# Designing a minibinder against subtilase cytotoxin subunit B

The target is the B subunit of subtilase cytotoxin from Salmonella. Its binding site spans several strands, their neighboring loops and a stretch of helix.

Target sequence: MKKITSVCALLSLISSFNASAEWTGDYENISYFSHEVISEFHVGQIDGGAYFCIKAVKADGSSSTPLIACSVSNKSVWAPSFKVLLEQARYFYVTEQSVRIYYDHNVWTNQPFVNTFSTNALVGLSSCSSAATDCFGPGKPKSESKRDVEQ

Starting binder, 72 residues: SEELYKELEKMTYSELYDWFLEAYKEKMEENGDAPDPDDDEADSYYMVAVDSFMRQFATKEEVVEGIVEFLQ

A model of the two together, with the target as the first chain:
Amino acid sequence: MKKITSVCALLSLISSFNASAEWTGDYENISYFSHEVISEFHVGQIDGGAYFCIKAVKADGSSSTPLIACSVSNKSVWAPSFKVLLEQARYFYVTEQSVRIYYDHNVWTNQPFVNTFSTNALVGLSSCSSAATDCFGPGKPKSESKRDVEQ
Amino acid sequence: SEELYKELEKMTYSELYDWFLEAYKEKMEENGDAPDPDDDEADSYYMVAVDSFMRQFATKEEVVEGIVEFLQ
């Protein structure tokens, strides 16, 4: 009885310790492409909930495999952001401006949805200045720690 | 190979994606086609390539066949 109670208390403490919110800036789990243009936009319904997908290509017109990512209003931990992402993605699709696109990979598994679109969940969008090498928003740390920059 | 095919066909689509992502990175490094490892978008090049590769096939079985052929 005592030892079982102690183990339960420890497990409860460990569980509460791990309650991190999902967020776009978790660069170990969230990937991105910068300086993309949203070239295609689709809105539909799956399992009674709205979804949309984007296809994006490099803003400079260089050849690349297009990024495809989707937001689904009733699936995954990303569902609460659906309406905000829809509004912002539509805006950037219309303006054709340079953006950074954040996505979580290997999220969607349903066929034929995945074959039609992608496994990628859209999780964030940032504008990019044409003059800046970096887009506004959270990013992976640069590998510059091994170089000393003259102060 | 037949042994590789038998191992991969046991996986779910999601497991196969994760497995192939690592194998794809190794293949690109061998071929000299890998993006700069210091590029903060290097992971994205791999993930998009794998997603695009796998979605071109109608069935998981065809995905496995395509992967085995790619890695030869």

The target's strands present Tyr32, Phe33, Lys58 and Tyr103, its loops supply His105, Asn106, Ser118, Thr119 and Lys140, and its helix adds Val114 and Asn115. The binder faces them mainly with helices 2 and 3.

All structures and binding effects described here are predicted by computation, not measured in a laboratory. Each design edits the template, meaning the best binder so far, and is compared with it.

## 1. Leu21 to Asp

Leu21, in helix 2, only grazes the target's His105. With Asp in its place, predicted affinity is about the same, and the template stays. Asp21 finds no steady partner, which suggests a peripheral position.

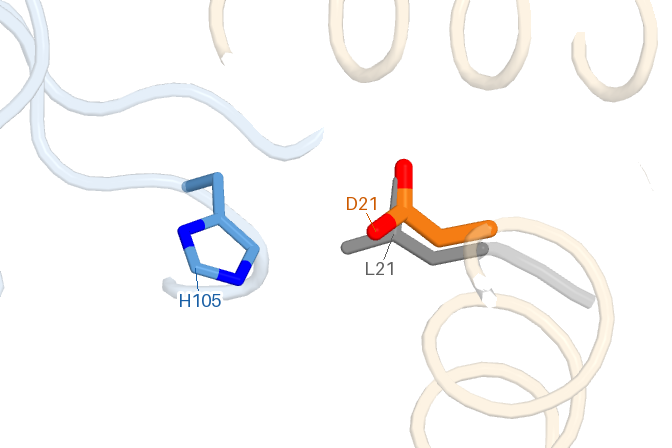
Leu21 to Asp, with the old side chain in gray, the new one in orange and the target's His105 in blue. Here and below, any dashes link polar atoms that lie close in one sampled model; the discussion ignores those that don't recur across predictions.

## 2. Arg55 to Glu

Arg55, in helix 3, lies against the target's Asn115 and Phe117 and hydrogen-bonds to the backbone of Thr116 and Phe117. Glu brings a large predicted loss and is dropped. The binder can no longer be placed reliably, perhaps because a carboxylate is unwelcome near backbone oxygens that accepted hydrogen bonds from Arg.

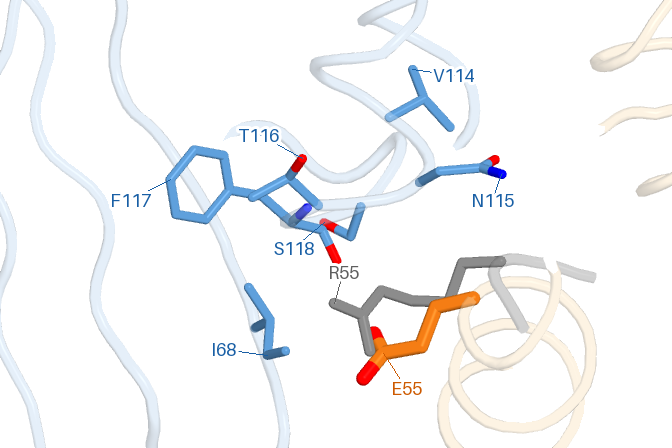
Arg55 to Glu, with target residues Ile68 and Val114 through Ser118.

## 3. Leu21 to Val, Asp40 to Leu and Ser44 to Val

Leu21 brushes the target's His105. Asp40, in a binder loop, hydrogen-bonds to the target's Tyr32 and rests against it and Lys140. Ser44, in helix 3, contacts the target's Phe33 and hydrogen-bonds to Tyr103 and the Tyr32 backbone.

This design ranks far lower and is discarded. No dependable bound structure emerges. Removing two hydrogen-bonding side chains is a plausible cause, as is crowding by the branched Val44, but the edits cannot be separated.

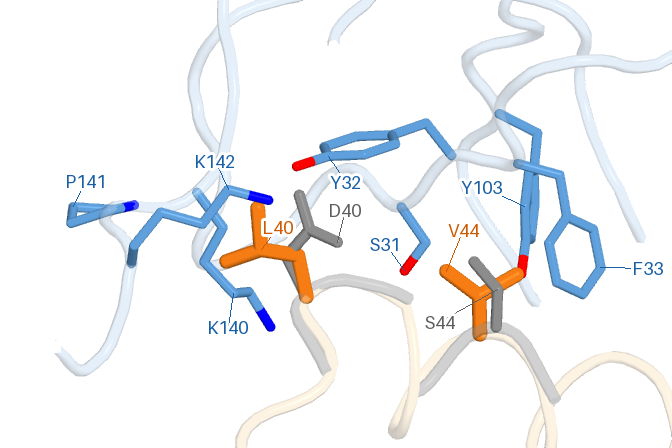
Ser44 to Val and Asp40 to Leu, overlaid on the template's pose near target residues Tyr32, Phe33, Tyr103 and Lys140.

## 4. Val48 to Asn and Ala58 to Pro

Val48, in helix 3, sits against the target's Phe33, Thr65 and Leu67. The binder's loop residue Ala58 hydrogen-bonds through its backbone to the target's Asn115. The edited binder is predicted to bind better and becomes the template.

Asn48 still meets the target's Phe33 and Leu67 and adds hydrogen bonds to the backbone of Thr65 and Pro66, while Pro58 only skims Asn115. An amide that satisfies exposed loop backbone may explain the gain, though proline could also help by stiffening the binder.

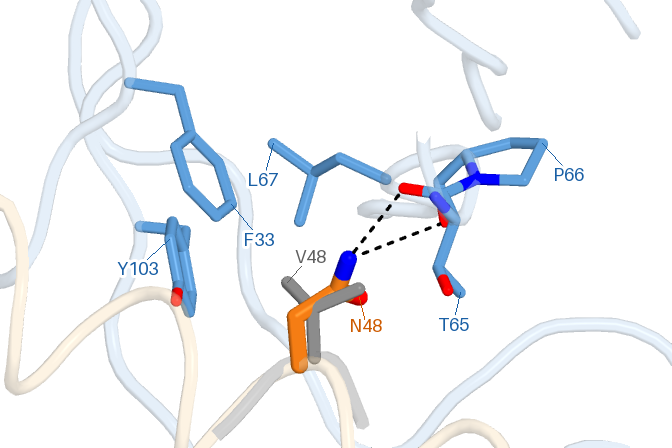
Val48 to Asn among target residues Phe33, Thr65, Pro66 and Leu67.

## 5. Arg55 to Thr

In this template, Arg55 contacts the target's Ile68 and hydrogen-bonds to Asn115 and the Phe117 backbone. Predicted affinity is higher with Thr, which is carried forward.

Thr55 settles against the target's Val114 and Ser118 and keeps the bond from its own backbone to Asn115. The backbone of the binder's Gln56 now bonds to Asn115 too. A short, neutral side chain probably lets this end of the helix sit more snugly.

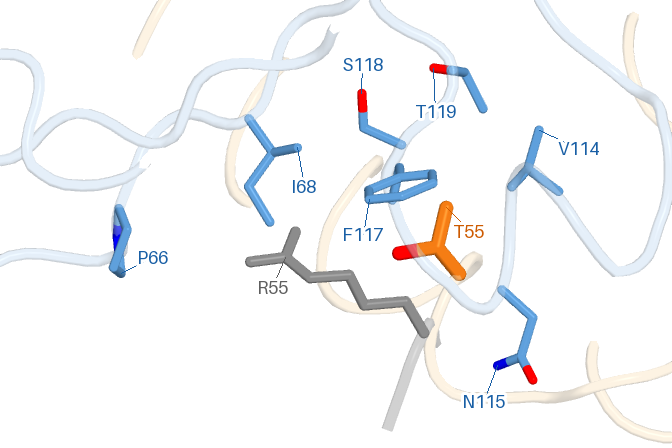
Arg55 to Thr beside target residues Val114, Asn115, Phe117 and Ser118.

## 6. Tyr13 to Gln and Met47 to Ile

Tyr13, in helix 2, covers the target's Thr109 and Val114, and Met47, in helix 3, leans on the target's His105. The pair ranks lower and is not kept. Ile47 reaches both Tyr103 and His105 on the target, whereas Gln13 has no lasting contact, making the lost aromatic ring the likelier cause.

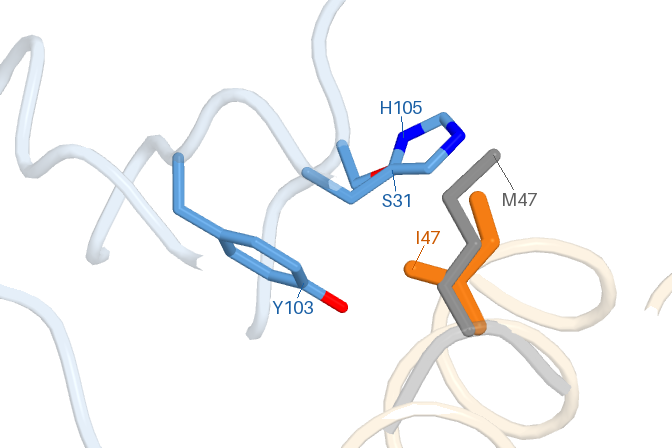
Met47 to Ile, with target residues Ser31, Tyr103 and His105.

## 7. Ser44 to Gly, Tyr45 to Glu and Met47 to Gln

All three positions lie in helix 3. Ser44 contacts the target's Tyr32, Phe33 and Tyr103, Tyr45 lightly touches its Phe33, and Met47 rests on its His105. Together the edits give a predicted gain, and this design becomes the template.

Gln47 hydrogen-bonds to the target's Ser31, Tyr103 and His105, while Gly44 and Glu45 make only glancing contact. The binder's Glu41 forms a salt bridge with the target's Lys58 but gives up some contact with Tyr32 and Ser34. The new polar bonds may help, as may the room left by glycine, but no edit is isolated.

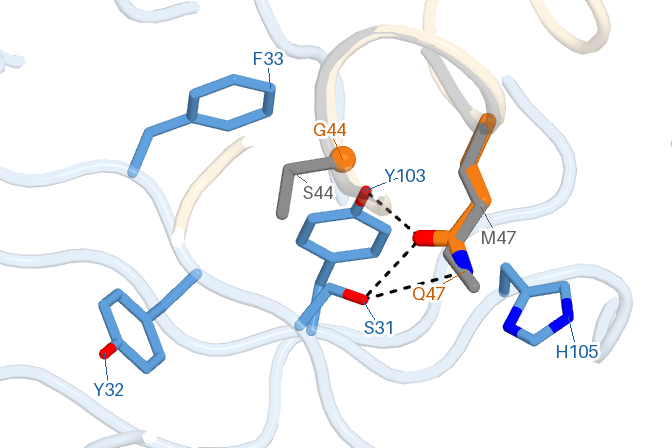
Ser44 to Gly and Met47 to Gln, facing target residues Ser31, Phe33, Tyr103 and His105.

## 8. Thr55 to His and Gln56 to Thr

Thr55 nestles against the target's Val114 and Ser118, and both binder residues bond through their backbones to its Asn115. The design is predicted to bind worse, so the template stands. His55 lies along target residues Asn115 to Phe117, and Thr56 loses the backbone bond. The ring may displace the helix end, although either edit could be responsible.

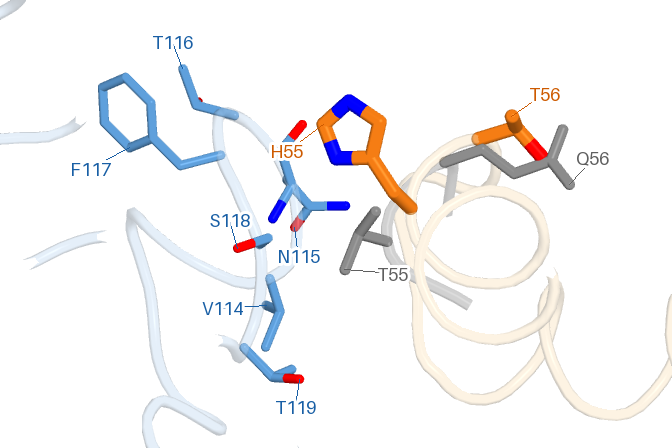
Thr55 to His and Gln56 to Thr, alongside target residues Val114 through Thr119.

## 9. Asp18 to Gln

Asp18, in helix 2, hydrogen-bonds to the target's Asn106. Gln leaves the ranking essentially unchanged and is not adopted. It only brushes the target's His105 and Asn106, so the original bond seems to contribute little.

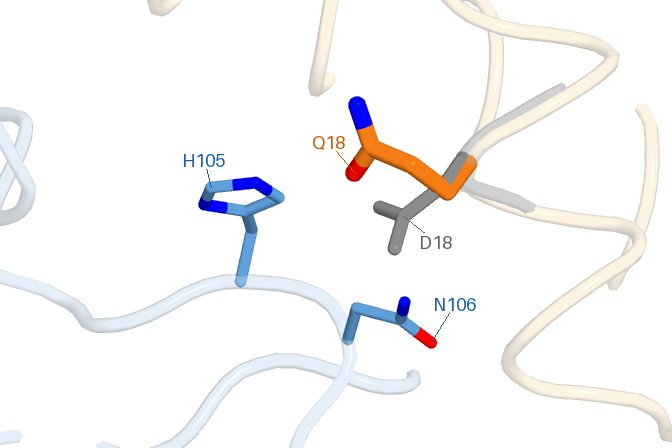
Asp18 to Gln near target residues His105 and Asn106.

## 10. Ser14 to His

Ser14, also in helix 2, bonds to the target's Asn106 through both backbone and side chain. Predicted affinity holds level with His, and Ser stays. His14 retains those bonds, adds one to the Asn106 backbone and reaches the target's Thr109. The extra contacts may merely repay the cost of taking polar groups out of water.

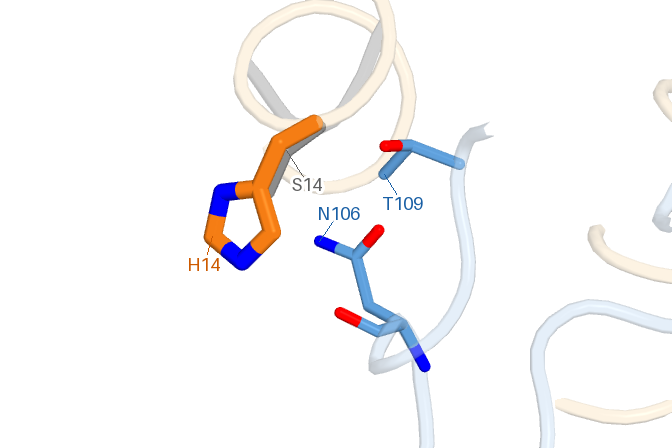
Ser14 to His, with target residues Asn106 and Thr109.

## 11. Lys6 to Arg, Gln47 to Phe and Phe57 to Tyr

Lys6, in helix 1, has no steady target contact. Gln47 bonds to the target's Ser31, Tyr103 and His105, and the binder's loop residue Phe57 skims the target's Gln111 and Asn115. The design ranks about the same and is set aside.

Arg6 and Tyr57 behave like their predecessors. Phe47 loses the hydrogen bonds but lies against the target's Tyr103 and His105, and nearby binder residues gain contacts. Aromatic packing can apparently substitute for polar bonding here.

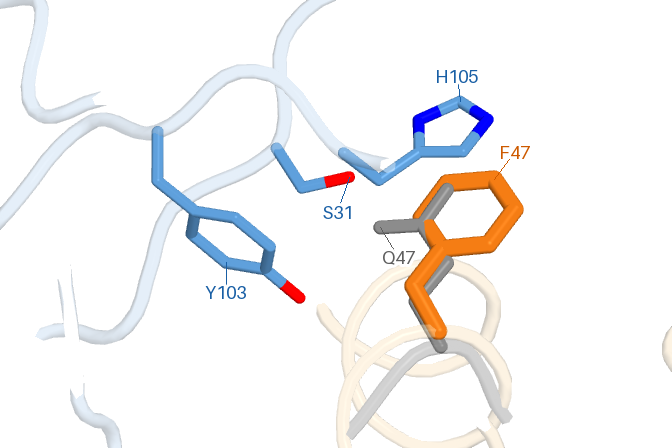
Gln47 to Phe beside target residues Ser31, Tyr103 and His105.

## 12. Tyr17 to Phe and Glu41 to Lys

Tyr17, in helix 2, rests on the target's His105, Asn106 and Thr119. Glu41, in helix 3, touches the target's Phe33, bonds to the Ser34 backbone and pairs with Lys58. The result is a predicted loss, and neither edit is kept.

Phe17 preserves the ring's contacts. Lys41 loses the hydrogen bond and puts a positive charge near the target's Lys58, so repulsion replacing attraction is the probable cause.

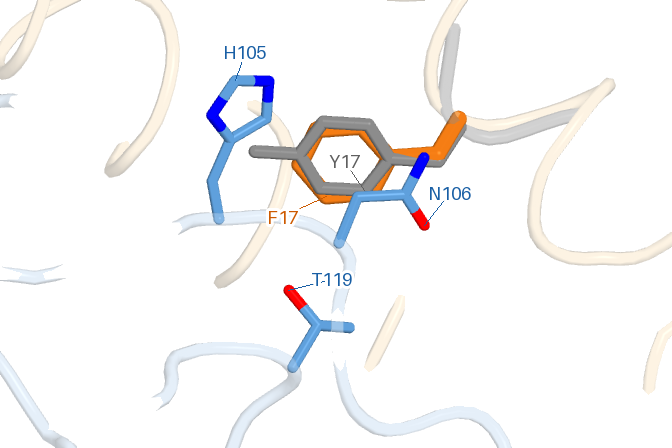
Tyr17 to Phe, with target residues His105, Asn106 and Thr119.

## 13. Lys6 to Arg and Tyr17 to Phe

Lys6 is off the interface, while Tyr17 contacts the target's His105, Asn106 and Thr119. Predicted binding is about equal, and the template is retained. Arg6 finds no partner and Phe17 keeps all three, so the hydroxyl appears dispensable. This points to Lys41 as the problem in design 12.

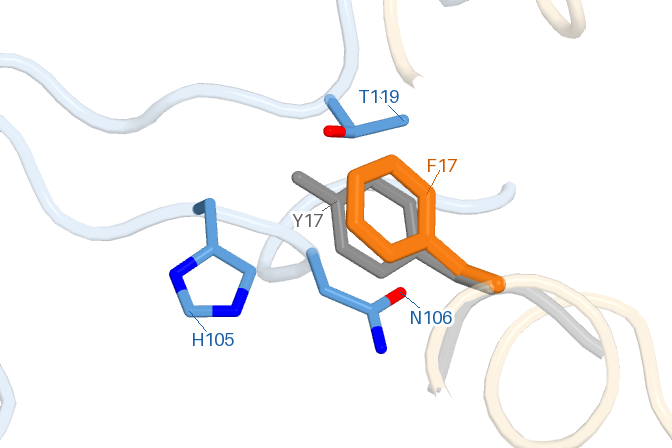
Tyr17 to Phe against the target's His105, Asn106 and Thr119.

## 14. Thr55 to Trp

Thr55 fits against the target's Val114 and Ser118, with its backbone bonded to Asn115. Predicted affinity is far lower with Trp, which is rejected.

Trp55 touches the target's Val114, Asn115 and Thr119, but binder positions 55 and 56 both lose their backbone bonds, and the binder's Tyr13 leaves the target's Thr109. A rigid, bulky ring probably props the surfaces apart, whereas the original Arg could bend aside.

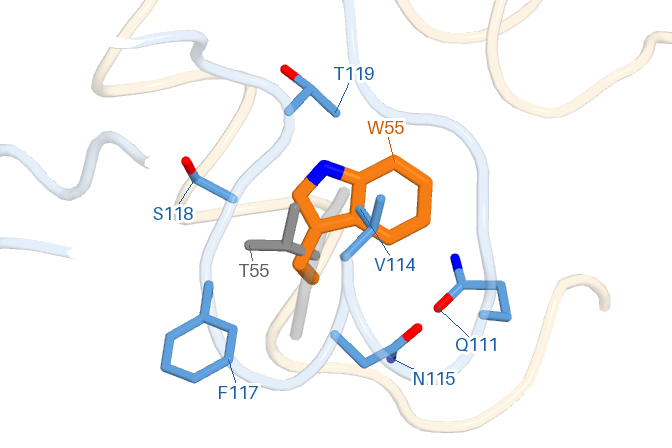
Thr55 to Trp among target residues Val114, Asn115, Ser118 and Thr119.

## 15. Tyr13 to Glu and Leu21 to Asp

Tyr13 lies over the target's Thr109 and Val114, and Leu21 just reaches its His105. This design ranks far worse and is dropped. Neither acid makes steady contact, and the binder's Gln47 loses its bond to the target's Tyr103.

Because Asp21 made little difference in design 1, albeit in an earlier template, Glu13 is the likely cause. As in design 6, a flexible polar chain seems unable to replace the ring.

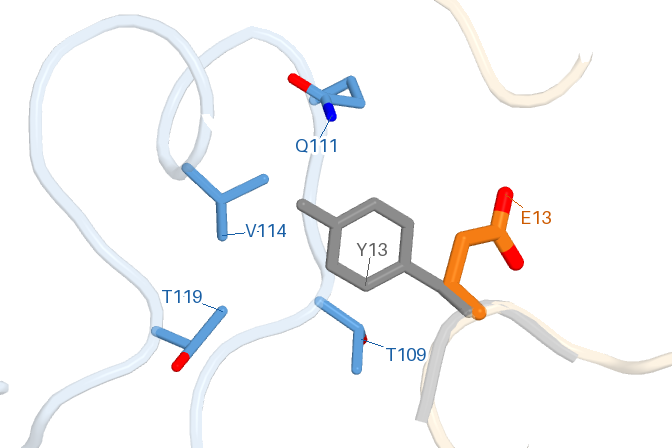
Tyr13 to Glu near target residues Thr109, Gln111, Val114 and Thr119.

## 16. Gly44 to Arg

Gly44 makes faint contact with the target's Ser31, Phe33 and Tyr103. With Arg, the binder is predicted to bind far worse, so Gly stays. The modelled complex is too uncertain to assign contacts, but there is probably no room for a long, charged side chain where helix 3 passes these rings.

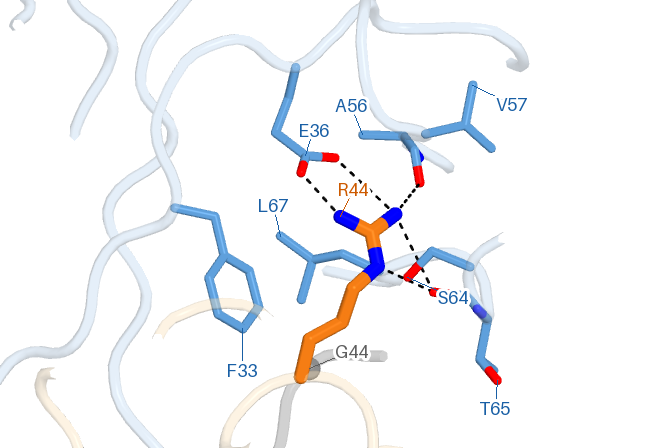
Gly44 to Arg, with target residues including Phe33, Glu36, Thr65 and Leu67.

## The final binder

Design 7 is the best overall and is predicted to bind far better than the starting binder. It carries Ser44 to Gly, Tyr45 to Glu, Met47 to Gln, Val48 to Asn, Arg55 to Thr and Ala58 to Pro, and its interface is modelled with confidence.

Final sequence: SEELYKELEKMTYSELYDWFLEAYKEKMEENGDAPDPDDDEADGEYQNAVDSFMTQFPTKEEVVEGIVEFLQ

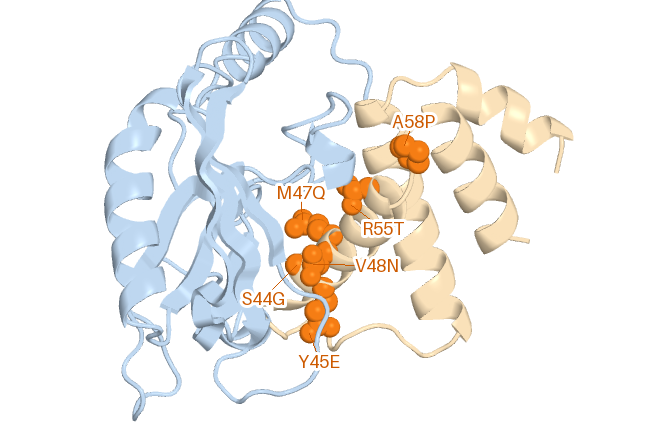
The final complex, with the target in pale blue, the binder in pale orange and side chains that differ from the start as orange spheres.

## What this target wants from a binder

Along binder helix 3, the predictions favor a close fit with well-placed polar groups. Position 41 suits an acid opposite the target's Lys58, and position 44 a very small residue. Position 47 accepts either Gln or Phe against the target's Tyr103 and His105. Asn48 bonds to the target's loop backbone, though its predicted gain is shared with Pro58. Small, neutral Thr is favored at position 55, where it appears to let the binder backbone engage the target's Asn115.

On helix 2, the predictions favor an aromatic ring at position 13, over the target's Thr109 and Val114, and accept Tyr or Phe at 17. Positions 14, 18 and 21 tolerate the edits tried. The binder's Asp40, Asp43 and Asp51 also make polar contacts, but their separate contributions are untested.

The changes to avoid, by these predictions, are a positive charge at 41, bulk at 44, an acid or a large ring at 55, and loss of the ring at 13.